The target is a KTSC domain-containing protein from Gemmatimonadota.

Target sequence: MKRERLDSSSLASAGYDPAAHVLEVEFRNGGIYQYFDVDGDEYHEFRTAPSKGRYLNTRIKPGHPARKLSPPRRRR

Starting nanobody (residues are numbered sequentially along each chain): QLQLVESGGGLVQAGGSMRLSCAASRNANLYLMGWHRQAPGKQRELVAKIRIIGIKYADSVKGRFTISRDNTKNTVYLQMNSLKVEDTAVYYCAALDLDEIELYWGQGTQVTVSS

Computed backbone of the complex, before any changes:
């Protein structure tokens, strides 16, 4: 997924697929995660939150299915 | 591949009730099962979905429609009460298969509400 850089101490970048309702987050320590069933208004709240890392941990992670991605290398 | 099979659509008079069913083709842990609809000339819109925490309804159906799920059958239901002509649409079932991380859609069932 295409991601944009974030102003965050813990999160490096995030992207959102509005058709699939998927939030993808790259952490600065290297992990990439997808969070499912994230509505557009929830993504907007995340992007405008004073602390995106806190919003993710308290508002997204508890109520959304998630998967950790491997780095993009599936065709190697 | 997962297939979602809708049933229960048809013709109903305004003010009436109808129940839609959607069954998954395999016995798997499916998540975020729900219903969307598309009226002629309109974009597909959410009607109701079962989230991990809670249920989400479109504002236009709150208080009239109830979504429920039978986990033993991987089946989701939409009970539609107090039906209005504007509820006329093709209703689509959707589900997320978390093992494959894929969103699946049914073929749709027509609901027609006559005045």

All structures and binding effects described here are inferred by computation, and none is measured.

## Mutant 1: I101L

The binder swap I101L, in CDR3, is predicted to be beneficial. The starting design has no reliable placement on the target, whereas the mutant settles with L101 against target F36 and R67. Both side chains are hydrophobic and equal in size, so shape probably matters: leucine branches farther from the backbone and may fit this surface better. This mutant becomes the current lead.

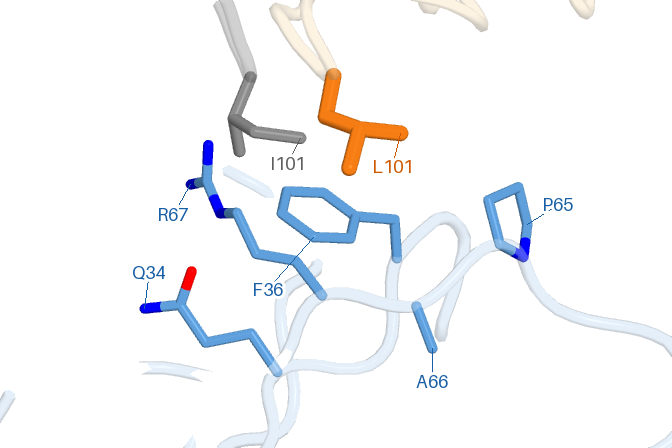
I101L near target F36, P65 and R67, with the old side chain gray, the new one orange and target residues blue. Throughout, dashed lines are the polar contacts of just the one model drawn; the text goes by what most predictions agree on, which may be fewer bonds.

## Mutant 2: I52Y, L101R

Together, I52Y and L101R come out far behind in the prediction. In the current lead, CDR2 residue I52 rests on target P65, and L101 on target F36 and R67; the mutant cannot be placed reliably. Arginine may be repelled by target R67, although the bulkier tyrosine could also contribute.

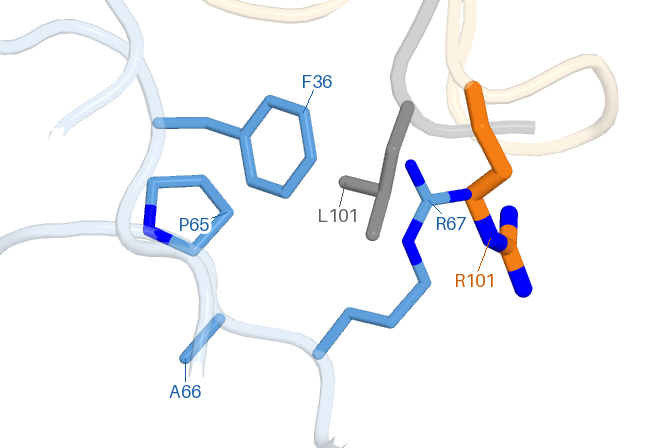
L101R overlaid on the current lead's pose, near target F36, P65 and R67.

## Mutant 3: R51Y, I53L

The CDR2 pair R51Y and I53L is strongly disfavored by the calculation. Binder R51 forms salt bridges with target D37, D39 and E42 and a hydrogen bond to the D37 backbone, while I53 only grazes target P62 and G63. No dependable complex emerges for the mutant, plausibly because tyrosine cannot supply the charge that this acidic patch attracts.

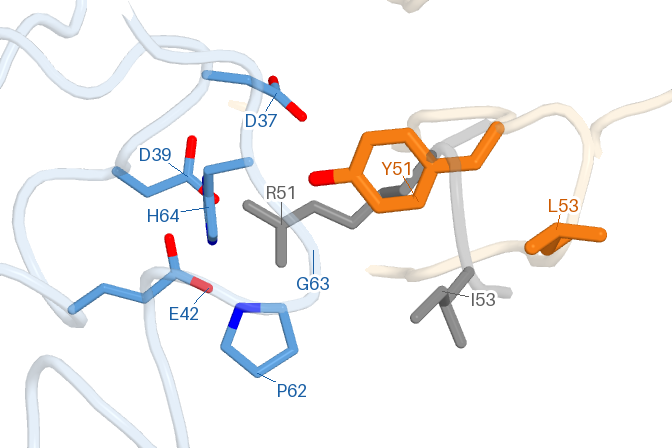
R51Y and I53L superimposed on the current lead's pose, with target D37, D39, E42, P62 and G63.

## Mutant 4: K49Y, R51N, L101Q

With K49Y, R51N and L101Q, the nanobody is expected to be a much weaker binder. Like R51, binder K49 pairs with target D37 and D39, so the swaps remove two complementary charges while making the contact with target F36 polar. Any of these changes could explain why the mutant lacks a convincing binding mode.

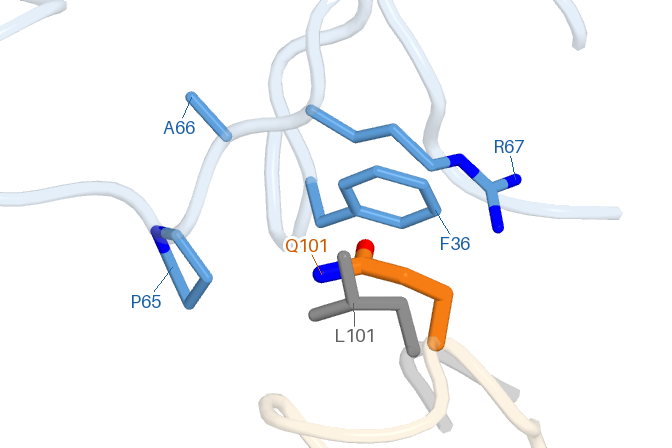
L101Q placed on the current lead's pose, beside target F36 and R67.

## Mutant 5: L32R, L96I, L101Y

Combining L32R, L96I and L101Y gives a far poorer predicted binder. The three leucines cover a largely nonpolar surface: L32 in CDR1 meets target P65, and L96 and L101 in CDR3 share target F36. Added charge, altered branching or aromatic bulk might each spoil that fit, but the mutant's placement is too uncertain to distinguish them.

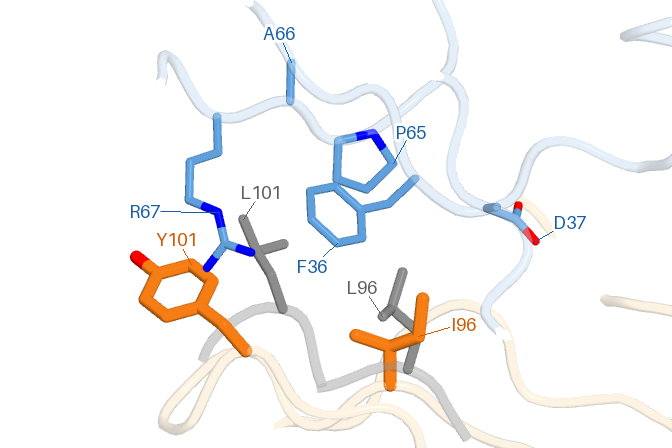
L101Y and L96I overlaid on the current lead's pose, near target F36, P65 and R67.

## Mutant 6: L96E

On its own, L96E is predicted to be severely deleterious. A leucine lying against target F36 becomes a carboxylate, and the binder no longer docks convincingly. Glutamate is probably costly to bury against an aromatic ring, and it may also be repelled by nearby target D37.

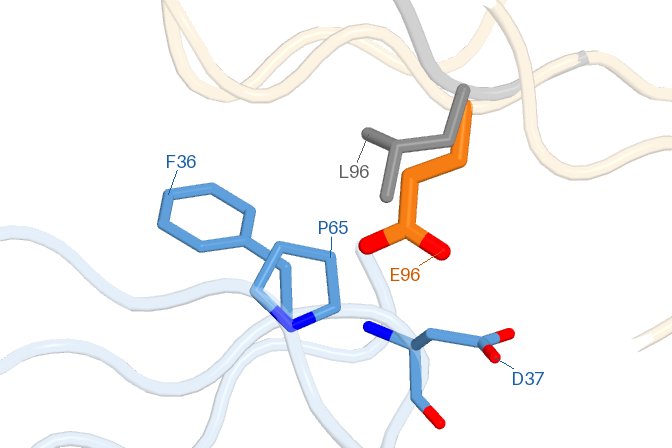
L96E superimposed on the current lead's pose, with target F36, D37 and P65.

## Mutant 7: K49H, L96T, L103I

The calculation heavily disfavors the combination of K49H, L96T and L103I. In the current lead, K49 bridges to target D37 and D39, L96 contacts target F36, and CDR3 residue L103 contacts target A20. The mutant has no trustworthy orientation. Mostly uncharged histidine and small, polar threonine are plausible causes, though no swap is isolated.

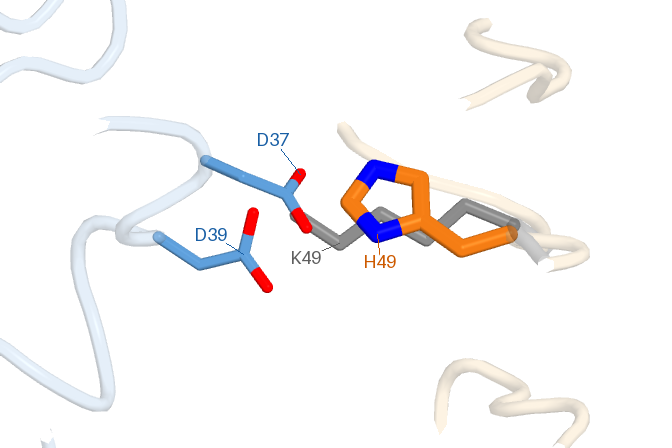
K49H placed on the current lead's pose, beside target D37 and D39.

## Mutant 8: L96W

L96W comes out behind the current lead in the prediction. Tryptophan keeps the contact with target F36 and adds a hydrogen bond to target D37, but binder L103 loses its packing against target A20. The large ring may displace neighboring parts of CDR3, costing more than the new bond returns.

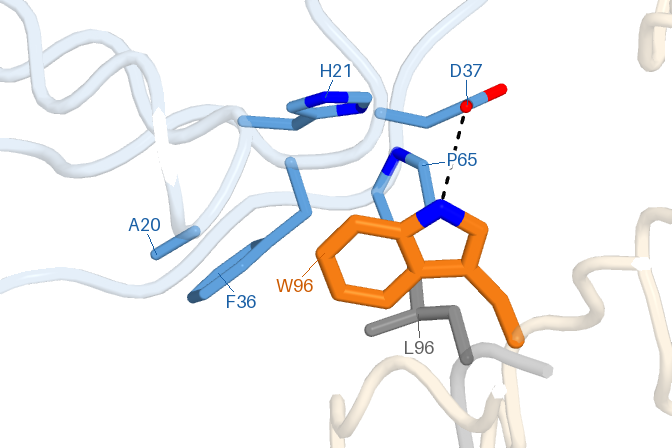
L96W among target A20, H21, F36, D37 and P65.

## Mutant 9: L101G, L103T

A much weaker binder is expected from L101G with L103T. Glycine removes the side chain that meets target F36 and R67, and threonine shortens the one that meets target A20. The resulting complex is poorly defined, perhaps through lost hydrophobic surface and a more flexible CDR3.

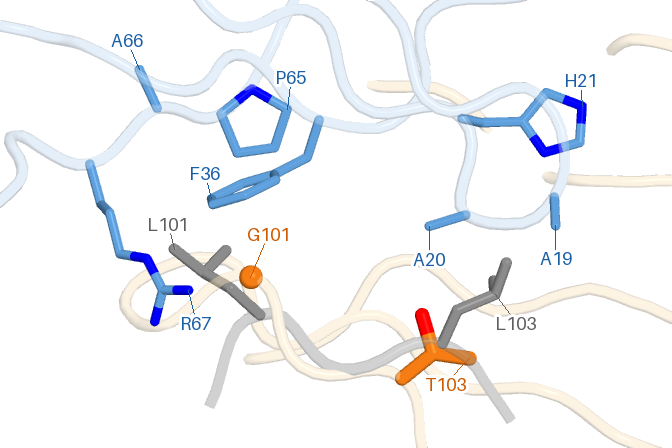
L101G and L103T near target A20, H21, F36 and R67.

## Mutant 10: E100K

The charge reversal E100K is predicted to be neutral and is not retained. In CDR3, E100 only brushes target R67, and lysine finds no lasting partner. Elsewhere, binder K49 and R51 lose their salt bridges to target D37, while K49 gains one to target E42 and I52 gains packing and a backbone hydrogen bond with target G63. These shifts may roughly cancel.

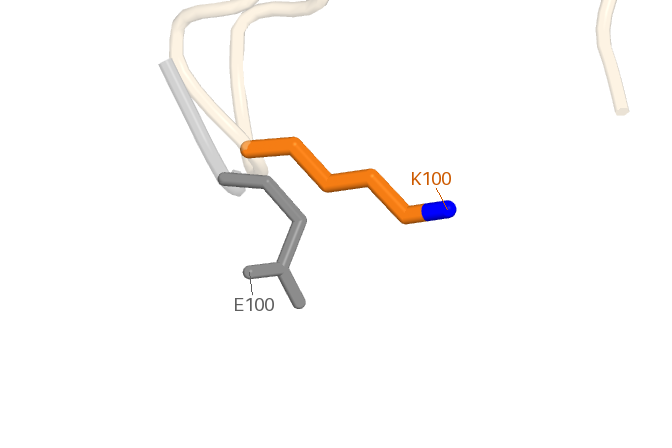
E100K, with no target residue close enough to be drawn.

## Mutant 11: Y31W, L32F, E100R

The triple swap Y31W, L32F and E100R is favored by the calculation. In CDR1, Y31 has no persistent contact, whereas W31 hydrogen-bonds to target D37 and lies against target D37, G63 and P65. Binder position 32 shifts from target P65 to D37, and R100 has no stable partner.

Binder I53 gains packing against target G63, while K49, I52 and L96 lose theirs against target D37, P65 and F36, respectively. The broader CDR1 contact may outweigh these losses, but no single swap can be credited. All three join L101 in the current lead.

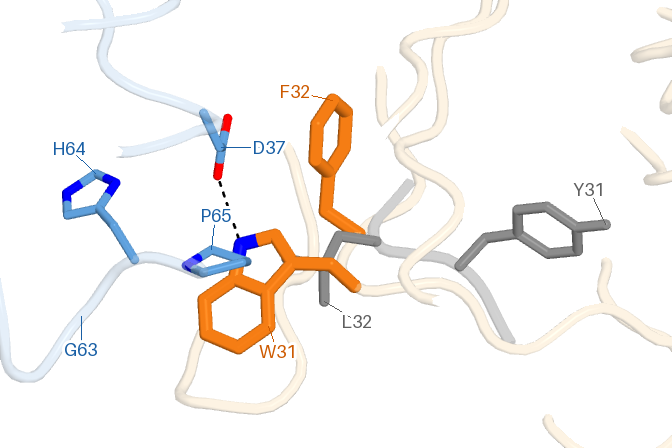
Y31W and L32F near target D37, G63 and P65, with the old binder overlaid on the new pose.

## Mutant 12: R51L

R51L alone makes a far poorer predicted binder. The salt bridges to target D37, D39 and E42 disappear along with the hydrogen bond to the D37 backbone, and leucine makes no sustained contact in their place. Binder L96 returns to target F36, while I53 leaves target G63. This isolated swap supports the inference that the acidic patch needs a positively charged partner here.

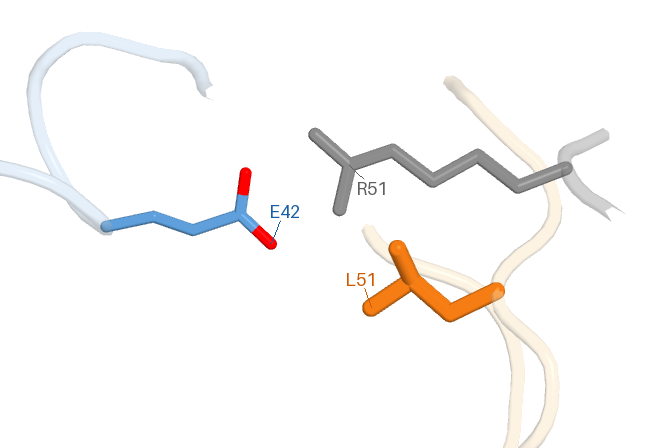
R51L beside target E42, with the old binder superimposed on the new pose.

## Mutant 13: I53M, L101N

The prediction puts I53M with L101N far behind the current lead. Beforehand, I53 sits against target G63 and L101 against target F36 and R67; afterward, no credible arrangement is found. Short, polar asparagine seems ill suited to the aromatic surface, although an effect of methionine cannot be excluded.

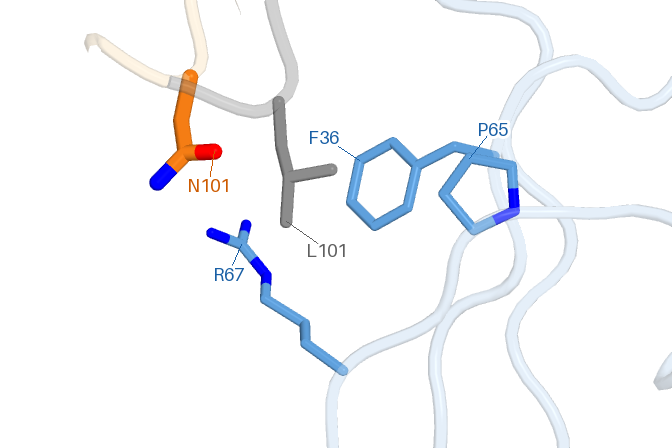
L101N overlaid on the current lead's pose, with target F36, P65 and R67.

## Mutant 14: L30F, W31Y, L101Q

Taken together, L30F, W31Y and L101Q are predicted to be highly deleterious. Binder position 30 engages the target with neither side chain. Y31 exchanges the hydrogen bond to target D37 for one to the target G63 backbone and also reaches target H64. Q101 still meets target F36 and R67 and adds a hydrogen bond to the target A66 backbone. These contacts do not explain the large decline; burial of the polar glutamine is one possible cost.

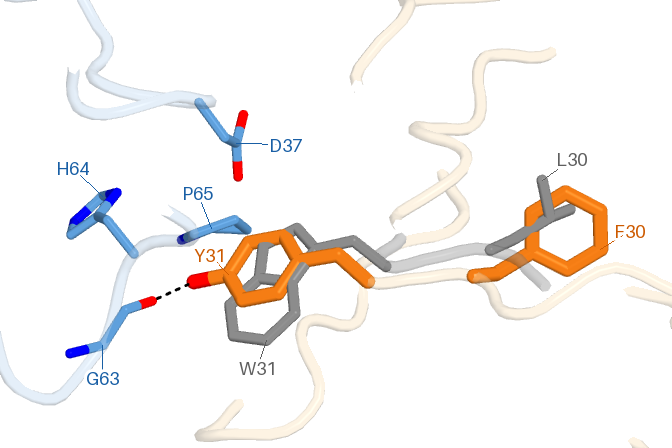
W31Y and L30F with target D37, G63, H64 and P65.

## Mutant 15: W31Y, L101M

W31Y paired with L101M comes out about level in the prediction, leaving the current lead unchanged. Y31 keeps the hydrogen bond to target D37 but not the contact with target G63, and M101 covers target F36 and R67 as leucine does. Binder M33 and L96 gain packing, while F32 and I53 lose it. Because W31Y also occurs in mutant 14, that decline more likely involves L101Q or L30F.

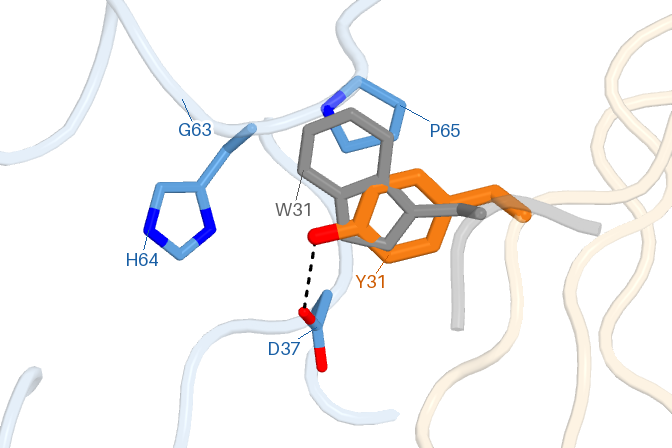
W31Y near target D37, G63, H64 and P65.

## Mutant 16: F32V, R51G

The mutant carrying F32V and R51G is expected to be a far weaker binder. Valine shrinks the side chain resting on target D37, and glycine removes the one that bridges target D37, D39 and E42. The binder's position becomes uncertain. Given mutant 12, the missing arginine is the likelier cause.

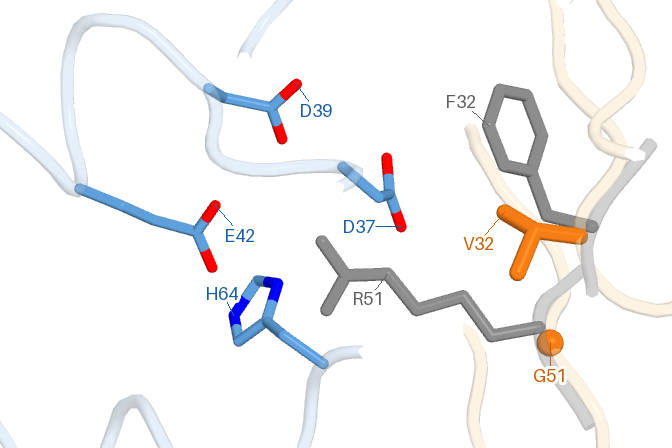
R51G and F32V placed on the current lead's pose, near target D37, D39 and E42.

## Mutant 17: I53S, L101G, L103W

As a set, I53S, L101G and L103W are sharply disfavored by the calculation. The original side chains contact target G63, the target F36 and R67 pair, and target A20, respectively. Trimming the first two while enlarging the third leaves no well-defined complex. As in mutant 9, glycine at position 101 is a suspect but is not tested alone.

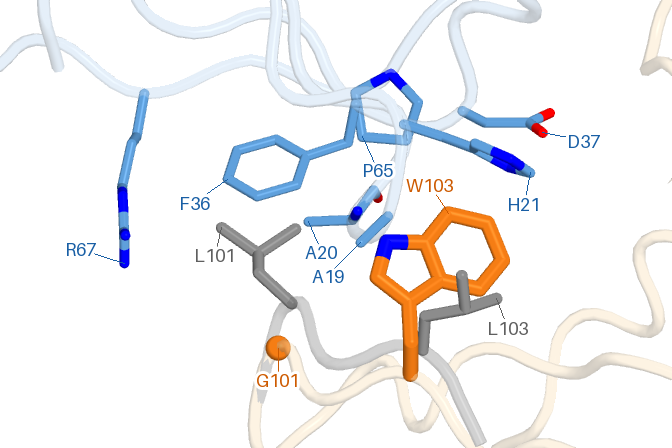
L101G and L103W superimposed on the current lead's pose, with target A20, H21, F36 and R67.

## Mutant 18: W31S, F32M

W31S with F32M yields a better predicted binder. Serine gives up tryptophan's packing and its hydrogen bond to target D37, and merely skims target P65, while M32 preserves the contact with target D37. Binder L96 now packs against target F36 and P65, and L103 against target H21. A slimmer CDR1 may let CDR3 seat more closely, though the two swaps cannot be separated. Both enter the current lead.

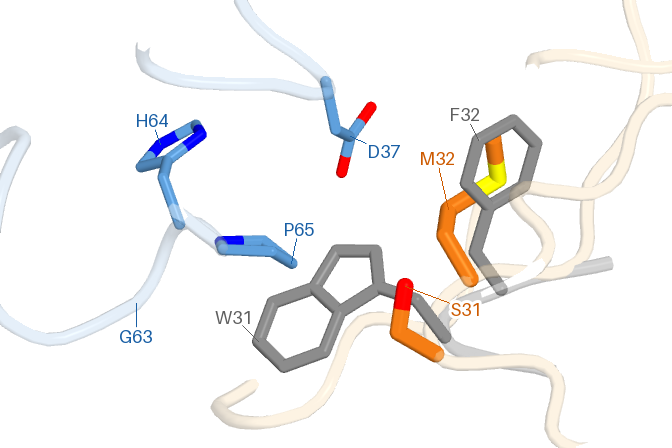
W31S and F32M beside target D37, G63, H64 and P65.

## Resulting design and target preferences

Mutant 18 is the best design overall, differing from the start by Y31S, L32M, E100R and I101L. It comes out far ahead of the starting nanobody in the prediction, although its interface is modelled with only moderate confidence.

Final sequence: QLQLVESGGGLVQAGGSMRLSCAASRNANLSMMGWHRQAPGKQRELVAKIRIIGIKYADSVKGRFTISRDNTKNTVYLQMNSLKVEDTAVYYCAALDLDRLELYWGQGTQVTVSS

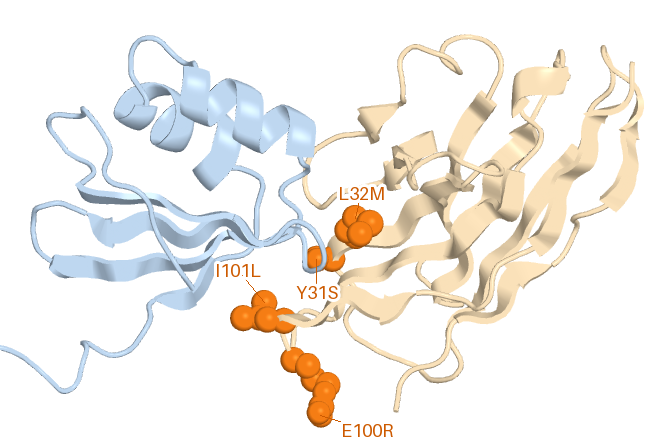
The whole final complex, with the target pale blue, the binder pale orange and side chains that differ from the start as orange spheres.

The predictions favor a binder that presents positive charge from CDR2 and aliphatic side chains from CDR3. Binder R51 pairs with target D37, D39 and E42, and has the clearest support among the charged residues. K49 also engages target D37 and D39 but is replaced only in combinations, and K56, which is never swapped, bridges to target D39, D41 and E42.

On the nonpolar side, leucine is favored at binder positions 96 and 101, against target F36, P65 and R67. Methionine appears tolerated at 101 alongside W31Y, whereas isoleucine fares worse than leucine. Binder I52 and L98 add packing against target P65, I53 against target G63, and L103 against target H21. In CDR1, small S31 with flexible M32 is preferred to the aromatic pair W31 and F32, while position 100 shows no clear charge preference.

The changes to avoid, according to the calculation, are removing the arginine at binder position 51 and placing an acid or a bulky ring at 96. Polar, charged or glycine residues at 101 also look unfavorable, although they appear only alongside other swaps. An added hydrogen bond does not by itself improve predicted binding, which appears to depend more on keeping the salt bridges and the leucine packing in place together.